Q: The target is a toxin from Cyanophyceae: MSKEHRNVKLTLQAEEEFLEIYLYGKENWGKERAELFIIALYERFRLLCNNPEIGRKRDEFYPGCRSWIFENYVIFYQIKDTELEIIGVIHGSKDINLSR

The starting nanobody is: QVQLQESGGGLVQAGGSLRLSCAASGTDISLFYMGWYRQAPGKEREFVATIRRSGGTRYADSVKGRFTISRDNAKNTVYLQMNSLKPEDTAVYYCAVLNLLEGDKVVIKEYWGQGTQVTVSS

Predicted starting complex, target first:
């Protein structure tokens, strides 16, 4: 039984959100904690590649959209043939606005 | 190799204006987050403004409404327009480029200029 290989790919929106999470952490928790947090967040993206169907279906945002909670953030993603596409990483207290 | 060079600092009276420039070489700034930071004597470096690859901007509360970050991709240059300057804006201002990802790996690379002094007299 072969396992499908997927790479993590962030949309422009998700990349910008990923960087803003780092900057927020630096400003509020310090550089070391901010670095550890974004490393852990990216490792969660990799773990989702292994079992991408565990995320909650969120077709109301995009057909095939799924979500996964990580700390105070919600990871929004879409499963594609060769990649797991991260569509957004949005703080749970914020309105969801996914640009596709 | 990324190199950043700030210019446009100087001495100005309170209420005045300055425009800082950050010329980049060794990279295409349209591909990166760019930011301005400042450090006053005896204080830690603090965030001032950032501009996203998409063009979206964010400002520290202390400068919101007075400072404007912009970029000119054709000149590979980022600007900070500083209006209504106050003595508390006195600091060395630094331009920065941040890169968090290379391929599918998290890297945390921060590139900084040498800084330009802004002094606001009362």
């Amino acid at each position: 039984m072969s396992k499908e290989h997927r790479n993590v790919k962030l949309t422009l929106q998700a990349e910008e959100e990923f960087l803003e999470i780092y900057l927020y952490g630096k400003e509020n928790w310090g550089k070391e904690r901010a670095e550890l947090f974004i490393i852990a967040l990216y490792e969660r993206f990799r773990l989702l590649c292994n079992n991408p169907e565990i995320g909650r279906k969120r077709d109301e945002f995009y057909p095939g959209c799924r979500s996964w909670i990580f700390e105070n953030y919600v990871i929004f993603y879409q499963i594609k043939d060769t990649e797991l596409e991260i569509i957004g990483v949005i703080h749970g207290s914020k309105d969801i606005n996914l640009s596709r | 190799q990324v190199q950043l060079q700030e210019s446009g600092g100087g001495l100005v009276q309170a209420g005045g204006s300055l425009r800082l420039s950050c010329a980049a070489s060794g990279t295409d700034i349209s591909l990166f987050y760019m930011g301005w930071y400042r450090q006053a004597p005896g204080k830690e470096r603090e965030f001032v403004a950032t501009i996203r690859r998409s063009g979206g901007t964010r400002y520290a509360d202390s400068v919101k409404g007075r400072f404007t970050i912009s970029r000119d991709n054709a000149k590979n240059t980022v600007y900070l327009q500083m209006n209504s300057l106050k003595p508390e804006d006195t600091a060395v201002y630094y331009c920065a480029v941040l890169n968090l990802l290379e391929g599918d790996k998290v890297v945390i690379k921060e590139y900084w200029g040498q800084g330009t002094q802004v002094t606001v007299s009362s």

All structures and binding outcomes here are computed, not measured.

Would L101R with D104F make the binder better?

A: Probably not; predicted binding is about the same, so the starting design remains the incumbent. In CDR3 (numbering each chain sequentially), Leu101 rests against target Phe18 and Tyr42, whereas arginine finds no steady partner. Phe104 keeps the backbone hydrogen bond to target Arg46. New contacts from binder Glu102, Gly103 and Val106 may offset the loss.

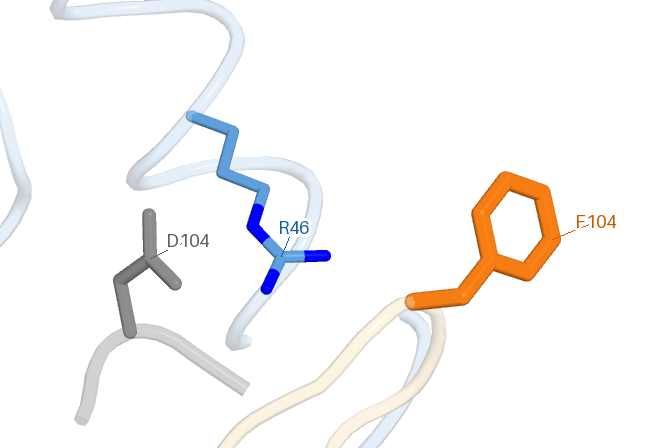
D104F beside target Arg46, with the old binder laid onto the new pose, the old side chain gray, the new one orange and target residues blue. Throughout, dashed lines are the polar contacts of just the one model drawn; only those that persist from model to model count as bonds in the text.

Q: What do R53S and V106Y do to binding?

A: They are predicted to impair it severely. In the incumbent, CDR2's Arg53 touches target Leu12 and pairs with Glu15, while CDR3's Val106 sits against target Ile38, Ile39 and Tyr42. Serine removes a charge and tyrosine may be too bulky, but the mutant cannot be placed reliably enough to tell.

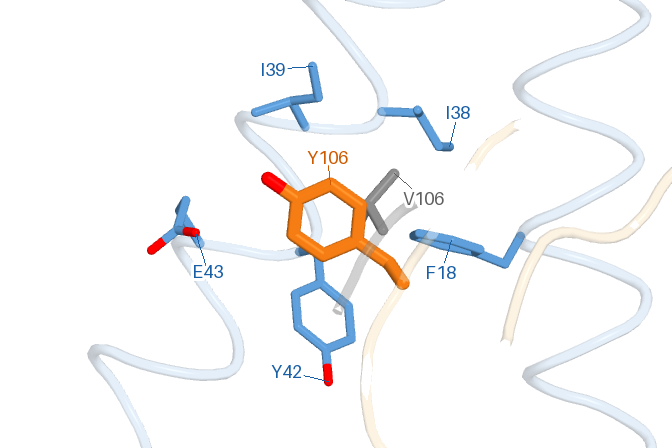
V106Y with target Phe18, Ile38, Ile39, Tyr42 and Glu43.

Q: Does the D104V, E110Y mutant hold the target more tightly?

A: Seemingly not; its modelled grip loosens. CDR3's Glu110 forms salt bridges with target Lys26 and Lys31 and a hydrogen bond with Tyr22. Tyrosine manages only a hydrogen bond to that Lys26, suggesting the patch prefers an acid. Val104 also loses the backbone bond to target Arg46.

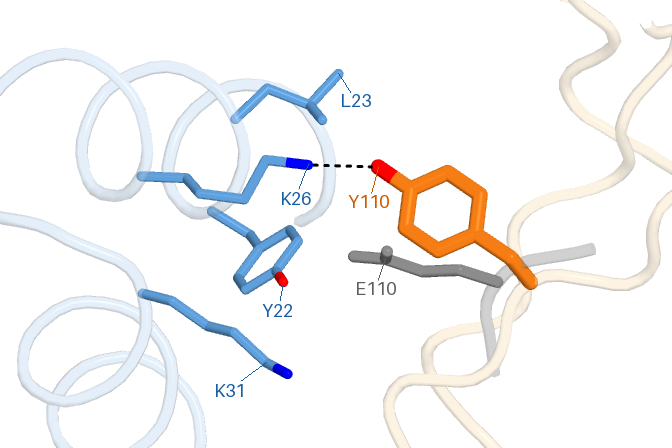
E110Y with target Tyr22, Leu23, Lys26 and Lys31.

Q: If the M34A, R52K mutant were made, would it lose grip?

A: No, its grip is expected to tighten, and it becomes the incumbent. Position 34 in CDR1 has no steady target contact either way. In CDR2, Lys52 stays against target Glu16 but gives up arginine's salt bridge to Glu20. Binder Ser54 and Val106 gain contacts with target Leu12 and Phe18, respectively, though the contacts do not clearly explain the improvement.

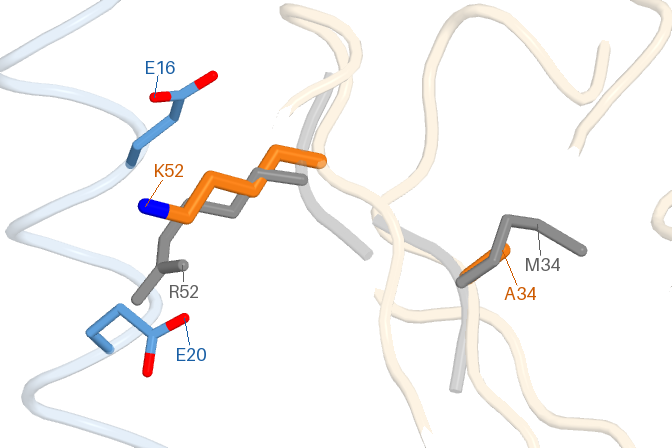
R52K and M34A with target Glu16 and Glu20.

Q: Should I worry that Y33R with L98I might wreck binding?

A: No, a gain is predicted, and both changes are carried forward. CDR1's Tyr33 spreads over target Glu16, Leu19, Glu20 and Leu23. Arginine covers less, but keeps Leu19 and turns a hydrogen bond with Glu20 into a salt bridge, plausibly suiting this acidic stretch of target helix. In CDR3, Ile98 retains target Leu19 and Tyr22 while releasing Leu23.

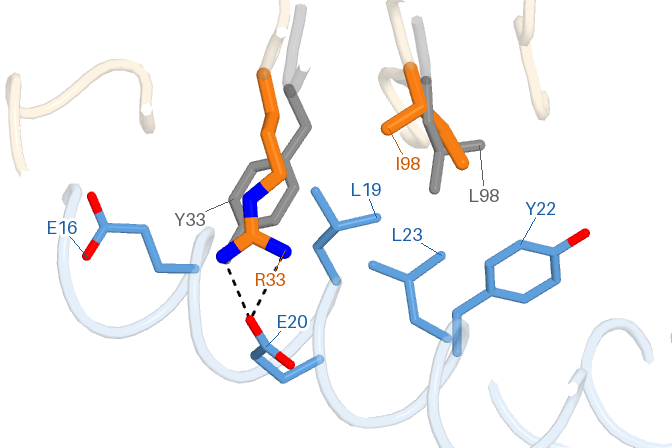
Y33R and L98I with target Glu16, Leu19, Glu20, Tyr22 and Leu23.

Q: Is R33L with S54M worth making?

A: Probably not; binding is predicted to fall. Leu33 reaches target Leu19 and Leu23 but cannot pair with Glu20. In CDR2, Met54 keeps the backbone hydrogen bond to target Glu16 but loses serine's other bond to it. Both target acids thus lose a polar interaction, which may explain the decline.

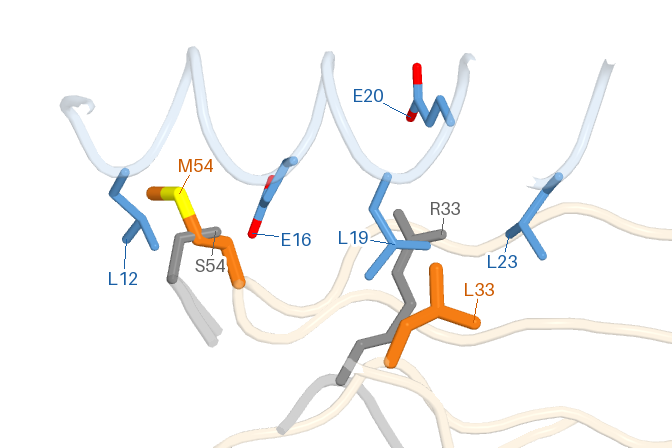
R33L and S54M with target Leu12, Glu16, Leu19, Glu20 and Leu23.

Q: Would L100K with L101P improve the binder?

A: Probably not; the prediction is far worse. These CDR3 leucines together cover a hydrophobic target surface of Leu10, Phe18, Leu19, Tyr22, Ile38 and Tyr42. Lys100 instead lies against target Glu15, and Pro101 retains only target Phe18. Lost coverage is a likely cause, and proline may also constrain the loop.

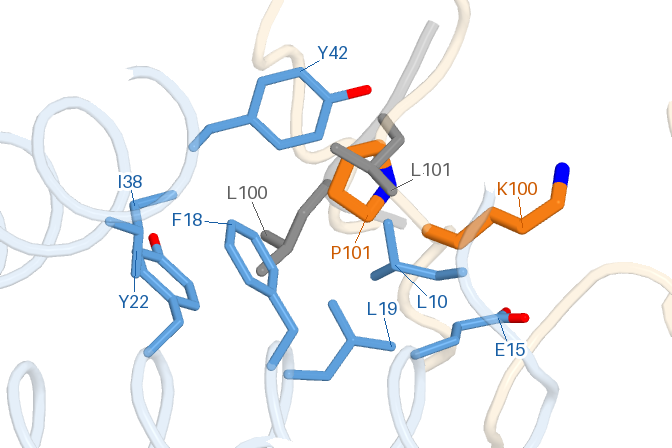
L101P and L100K with target Leu10, Glu15, Phe18, Leu19, Tyr22, Ile38 and Tyr42.

Q: How do S54A and L101T affect binding?

A: They are expected to weaken it. Ala54 loses both hydrogen bonds to target Glu16 and only grazes Leu12. Thr101, smaller and more polar than leucine, still meets target Phe18 and Tyr42 but no longer reaches Leu10. Either loss could be responsible.

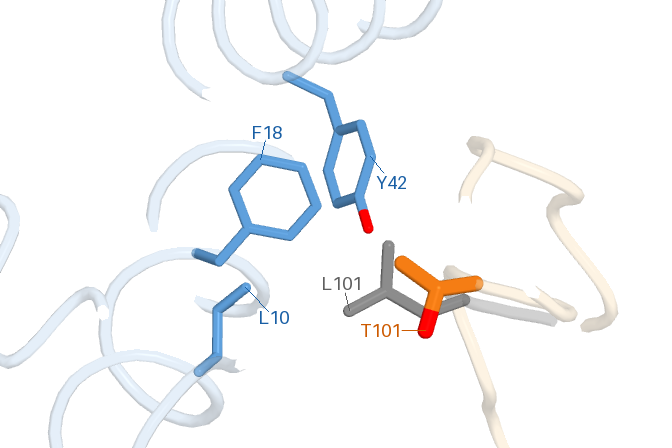
L101T with target Leu10, Phe18 and Tyr42.

Q: Does the I98S, D104G mutant hold on more tightly?

A: Seemingly not; its computed hold is weaker. Ser98 keeps target Leu19 but loses Tyr22, probably because it offers the ring little nonpolar surface. Asp104 has a salt bridge to target Arg46 in this incumbent, which glycine exchanges for a backbone hydrogen bond to target Tyr42.

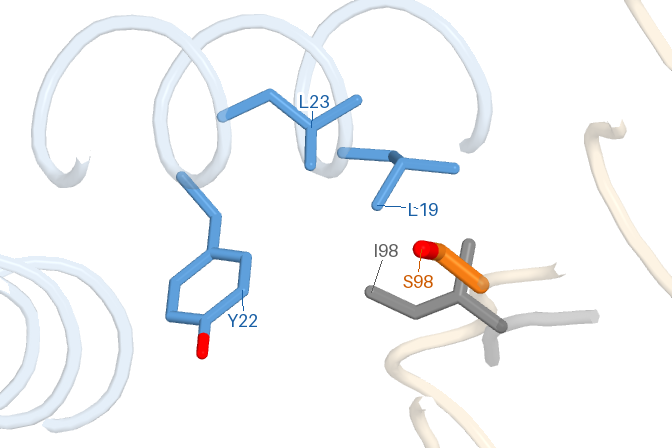
I98S with target Leu19, Tyr22 and Leu23.

Q: Would a mutant with R33Q and V106L lose its grip?

A: No, a firmer grip is predicted, making it the new incumbent. Gln33 stays on target Leu19 and hydrogen-bonds to Glu20, so a charge seems unnecessary here. Leu106 meets the same target residues as valine, Phe18, Ile39 and Tyr42, perhaps filling the space better. Binder Lys52 and framework Phe47 also gain contact with target Glu20 and Glu27, respectively. Neither change can be credited alone.

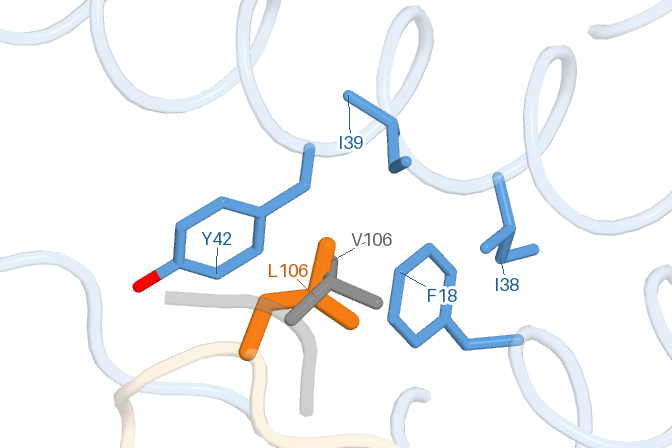
V106L with target Phe18, Ile38, Ile39 and Tyr42.

Q: Should I be concerned about S54F with I108F?

A: Yes, binding is predicted to worsen greatly. Phe54 leans on target Leu12 but forfeits both hydrogen bonds to Glu16. In CDR3, Ile108 contacts only target Glu35, while phenylalanine adds Tyr22, Ile38 and Ile39. That extra packing apparently cannot make up for the lost bonds, or brings strain of its own.

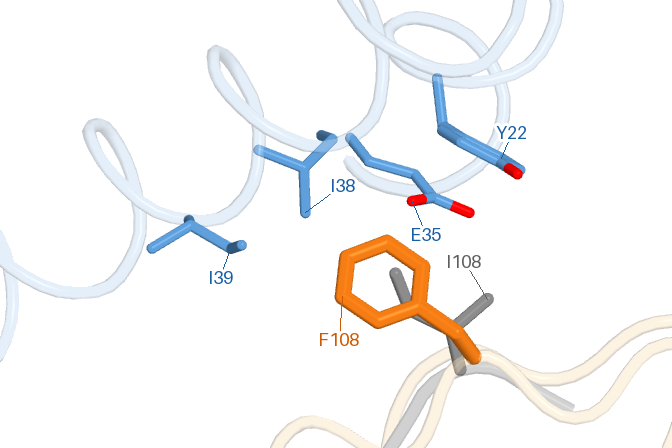
I108F with target Tyr22, Glu35, Ile38 and Ile39.

Q: I'm considering R53M with L100D. Is it worth it?

A: Probably not; little difference is expected, and the incumbent stays. Met53 loses the salt bridge to target Glu15 and merely brushes Glu16 and Leu19. Asp100 keeps leucine's target neighbours, Phe18, Leu19, Tyr22 and Ile38. A charge in such oily surroundings is usually costly, and the contacts do not explain why this pair is tolerated.

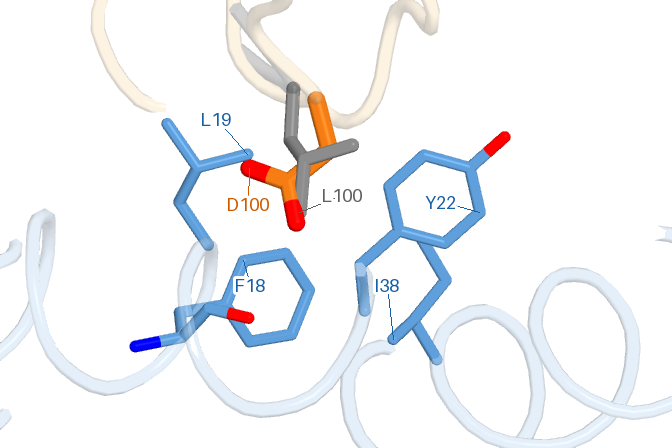
L100D with target Phe18, Leu19, Tyr22 and Ile38.

Q: Would R58K with I108T make a better binder?

A: Probably not; it looks worse in the prediction. CDR2's Arg58 forms salt bridges with target Glu20 and Glu27. Lysine holds neither despite its equal charge, perhaps lacking arginine's reach and broad tip. Thr108 only skims target Tyr22 and Glu35, loosening isoleucine's contact with the latter.

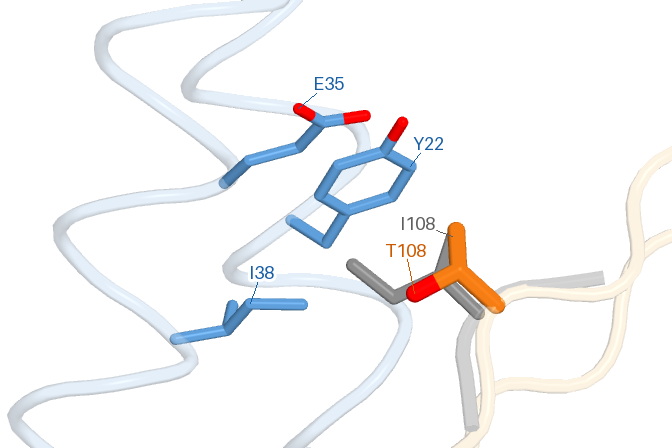
I108T with target Tyr22, Glu35 and Ile38.

Q: Explain what Q33Y and K52R do to binding.

A: They reduce predicted binding. Both restore starting residues: Tyr33 keeps the hydrogen bond to target Glu20 and adds packing against it and Leu23, while Arg52 regains its salt bridge to the same glutamate. These richer contacts do not account for the decline, though it agrees with the earlier gains in mutants that replace these residues.

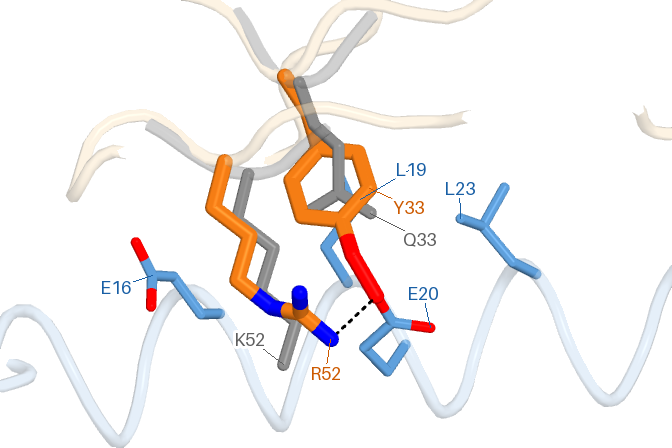
Q33Y and K52R with target Glu16, Leu19, Glu20 and Leu23.

Q: If T50Y and L106E were introduced, would the binder lose grip?

A: Yes, its modelled grip loosens sharply. CDR2's Thr50 hardly reaches target Glu20 and Leu23, whereas tyrosine hydrogen-bonds to the first and rests on the second. But Glu106 abandons target Phe18, Ile39 and Tyr42, plausibly because its charge suits that nonpolar patch poorly. The binder shifts, and its Gln33 loses target Leu19 and Glu20.

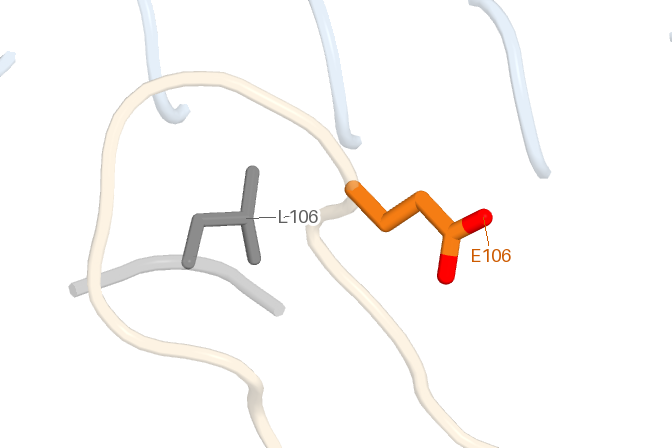
L106E, with the old binder laid onto the new pose.

Q: Should I worry about I108K with E110R?

A: Yes, weaker binding is predicted. Lys108 makes only glancing contact with target Glu35, forming no salt bridge. Arg110 keeps the hydrogen bond to target Tyr22 but replaces an attraction to Lys26 with likely repulsion from target Lys26 and Lys31.

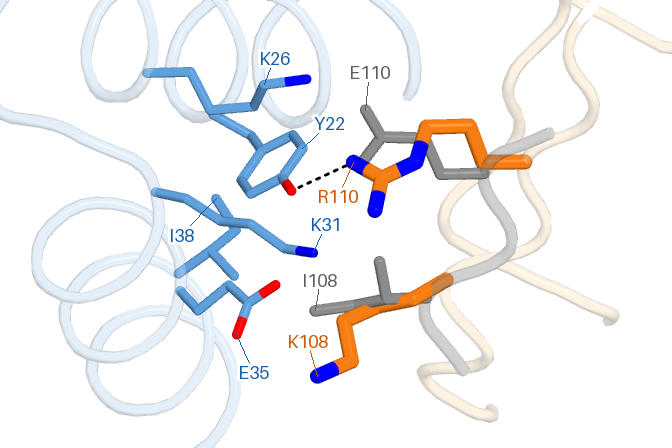
E110R and I108K with target Tyr22, Lys26, Lys31, Glu35 and Ile38.

Q: Which design comes out best overall?

A: The incumbent carrying Y33Q, M34A, R52K, L98I and V106L is predicted to bind far better than the start, with a confidently modelled interface: QVQLQESGGGLVQAGGSLRLSCAASGTDISLFQAGWYRQAPGKEREFVATIKRSGGTRYADSVKGRFTISRDNAKNTVYLQMNSLKPEDTAVYYCAVINLLEGDKLVIKEYWGQGTQVTVSS

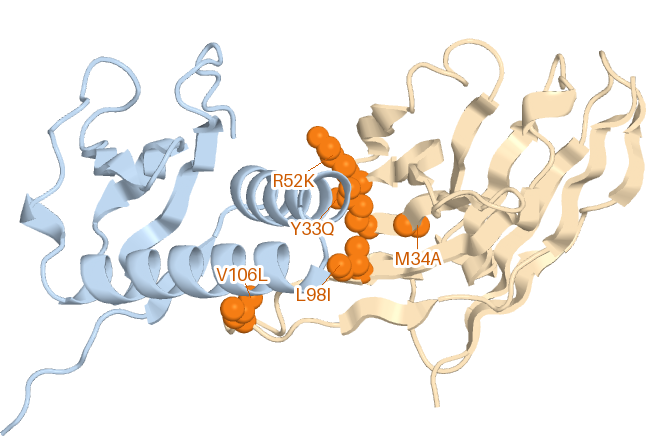
The final complex, with the target pale blue, the binder pale orange and side chains that differ from the start as orange spheres.

Q: What does this target want from a binder?

A: The predictions favor hydrophobic CDR3 packing flanked by polar contacts, though paired changes make each position's preference an inference. Binder Ile98, Leu100, Leu101 and Leu106 supply medium-sized aliphatic side chains to the target's helical surface around Phe18, Leu19, Tyr22 and Tyr42.

For the target's acidic Glu16, Glu20 and Glu27, they favor hydrogen-bonding Gln33 and Ser54 alongside basic Lys52 and Arg58 on the binder. Binder Glu110 provides the acid facing target Lys26.

They argue against replacing binder Ser54, Arg58, Ile108 or Glu110, against serine at 98, against tyrosine or glutamate at 106, and against Lys100 with Pro101. Arg101 and Asp100 are each tolerated in one pairing, without benefit. Extra contacts alone do not ensure stronger predicted binding.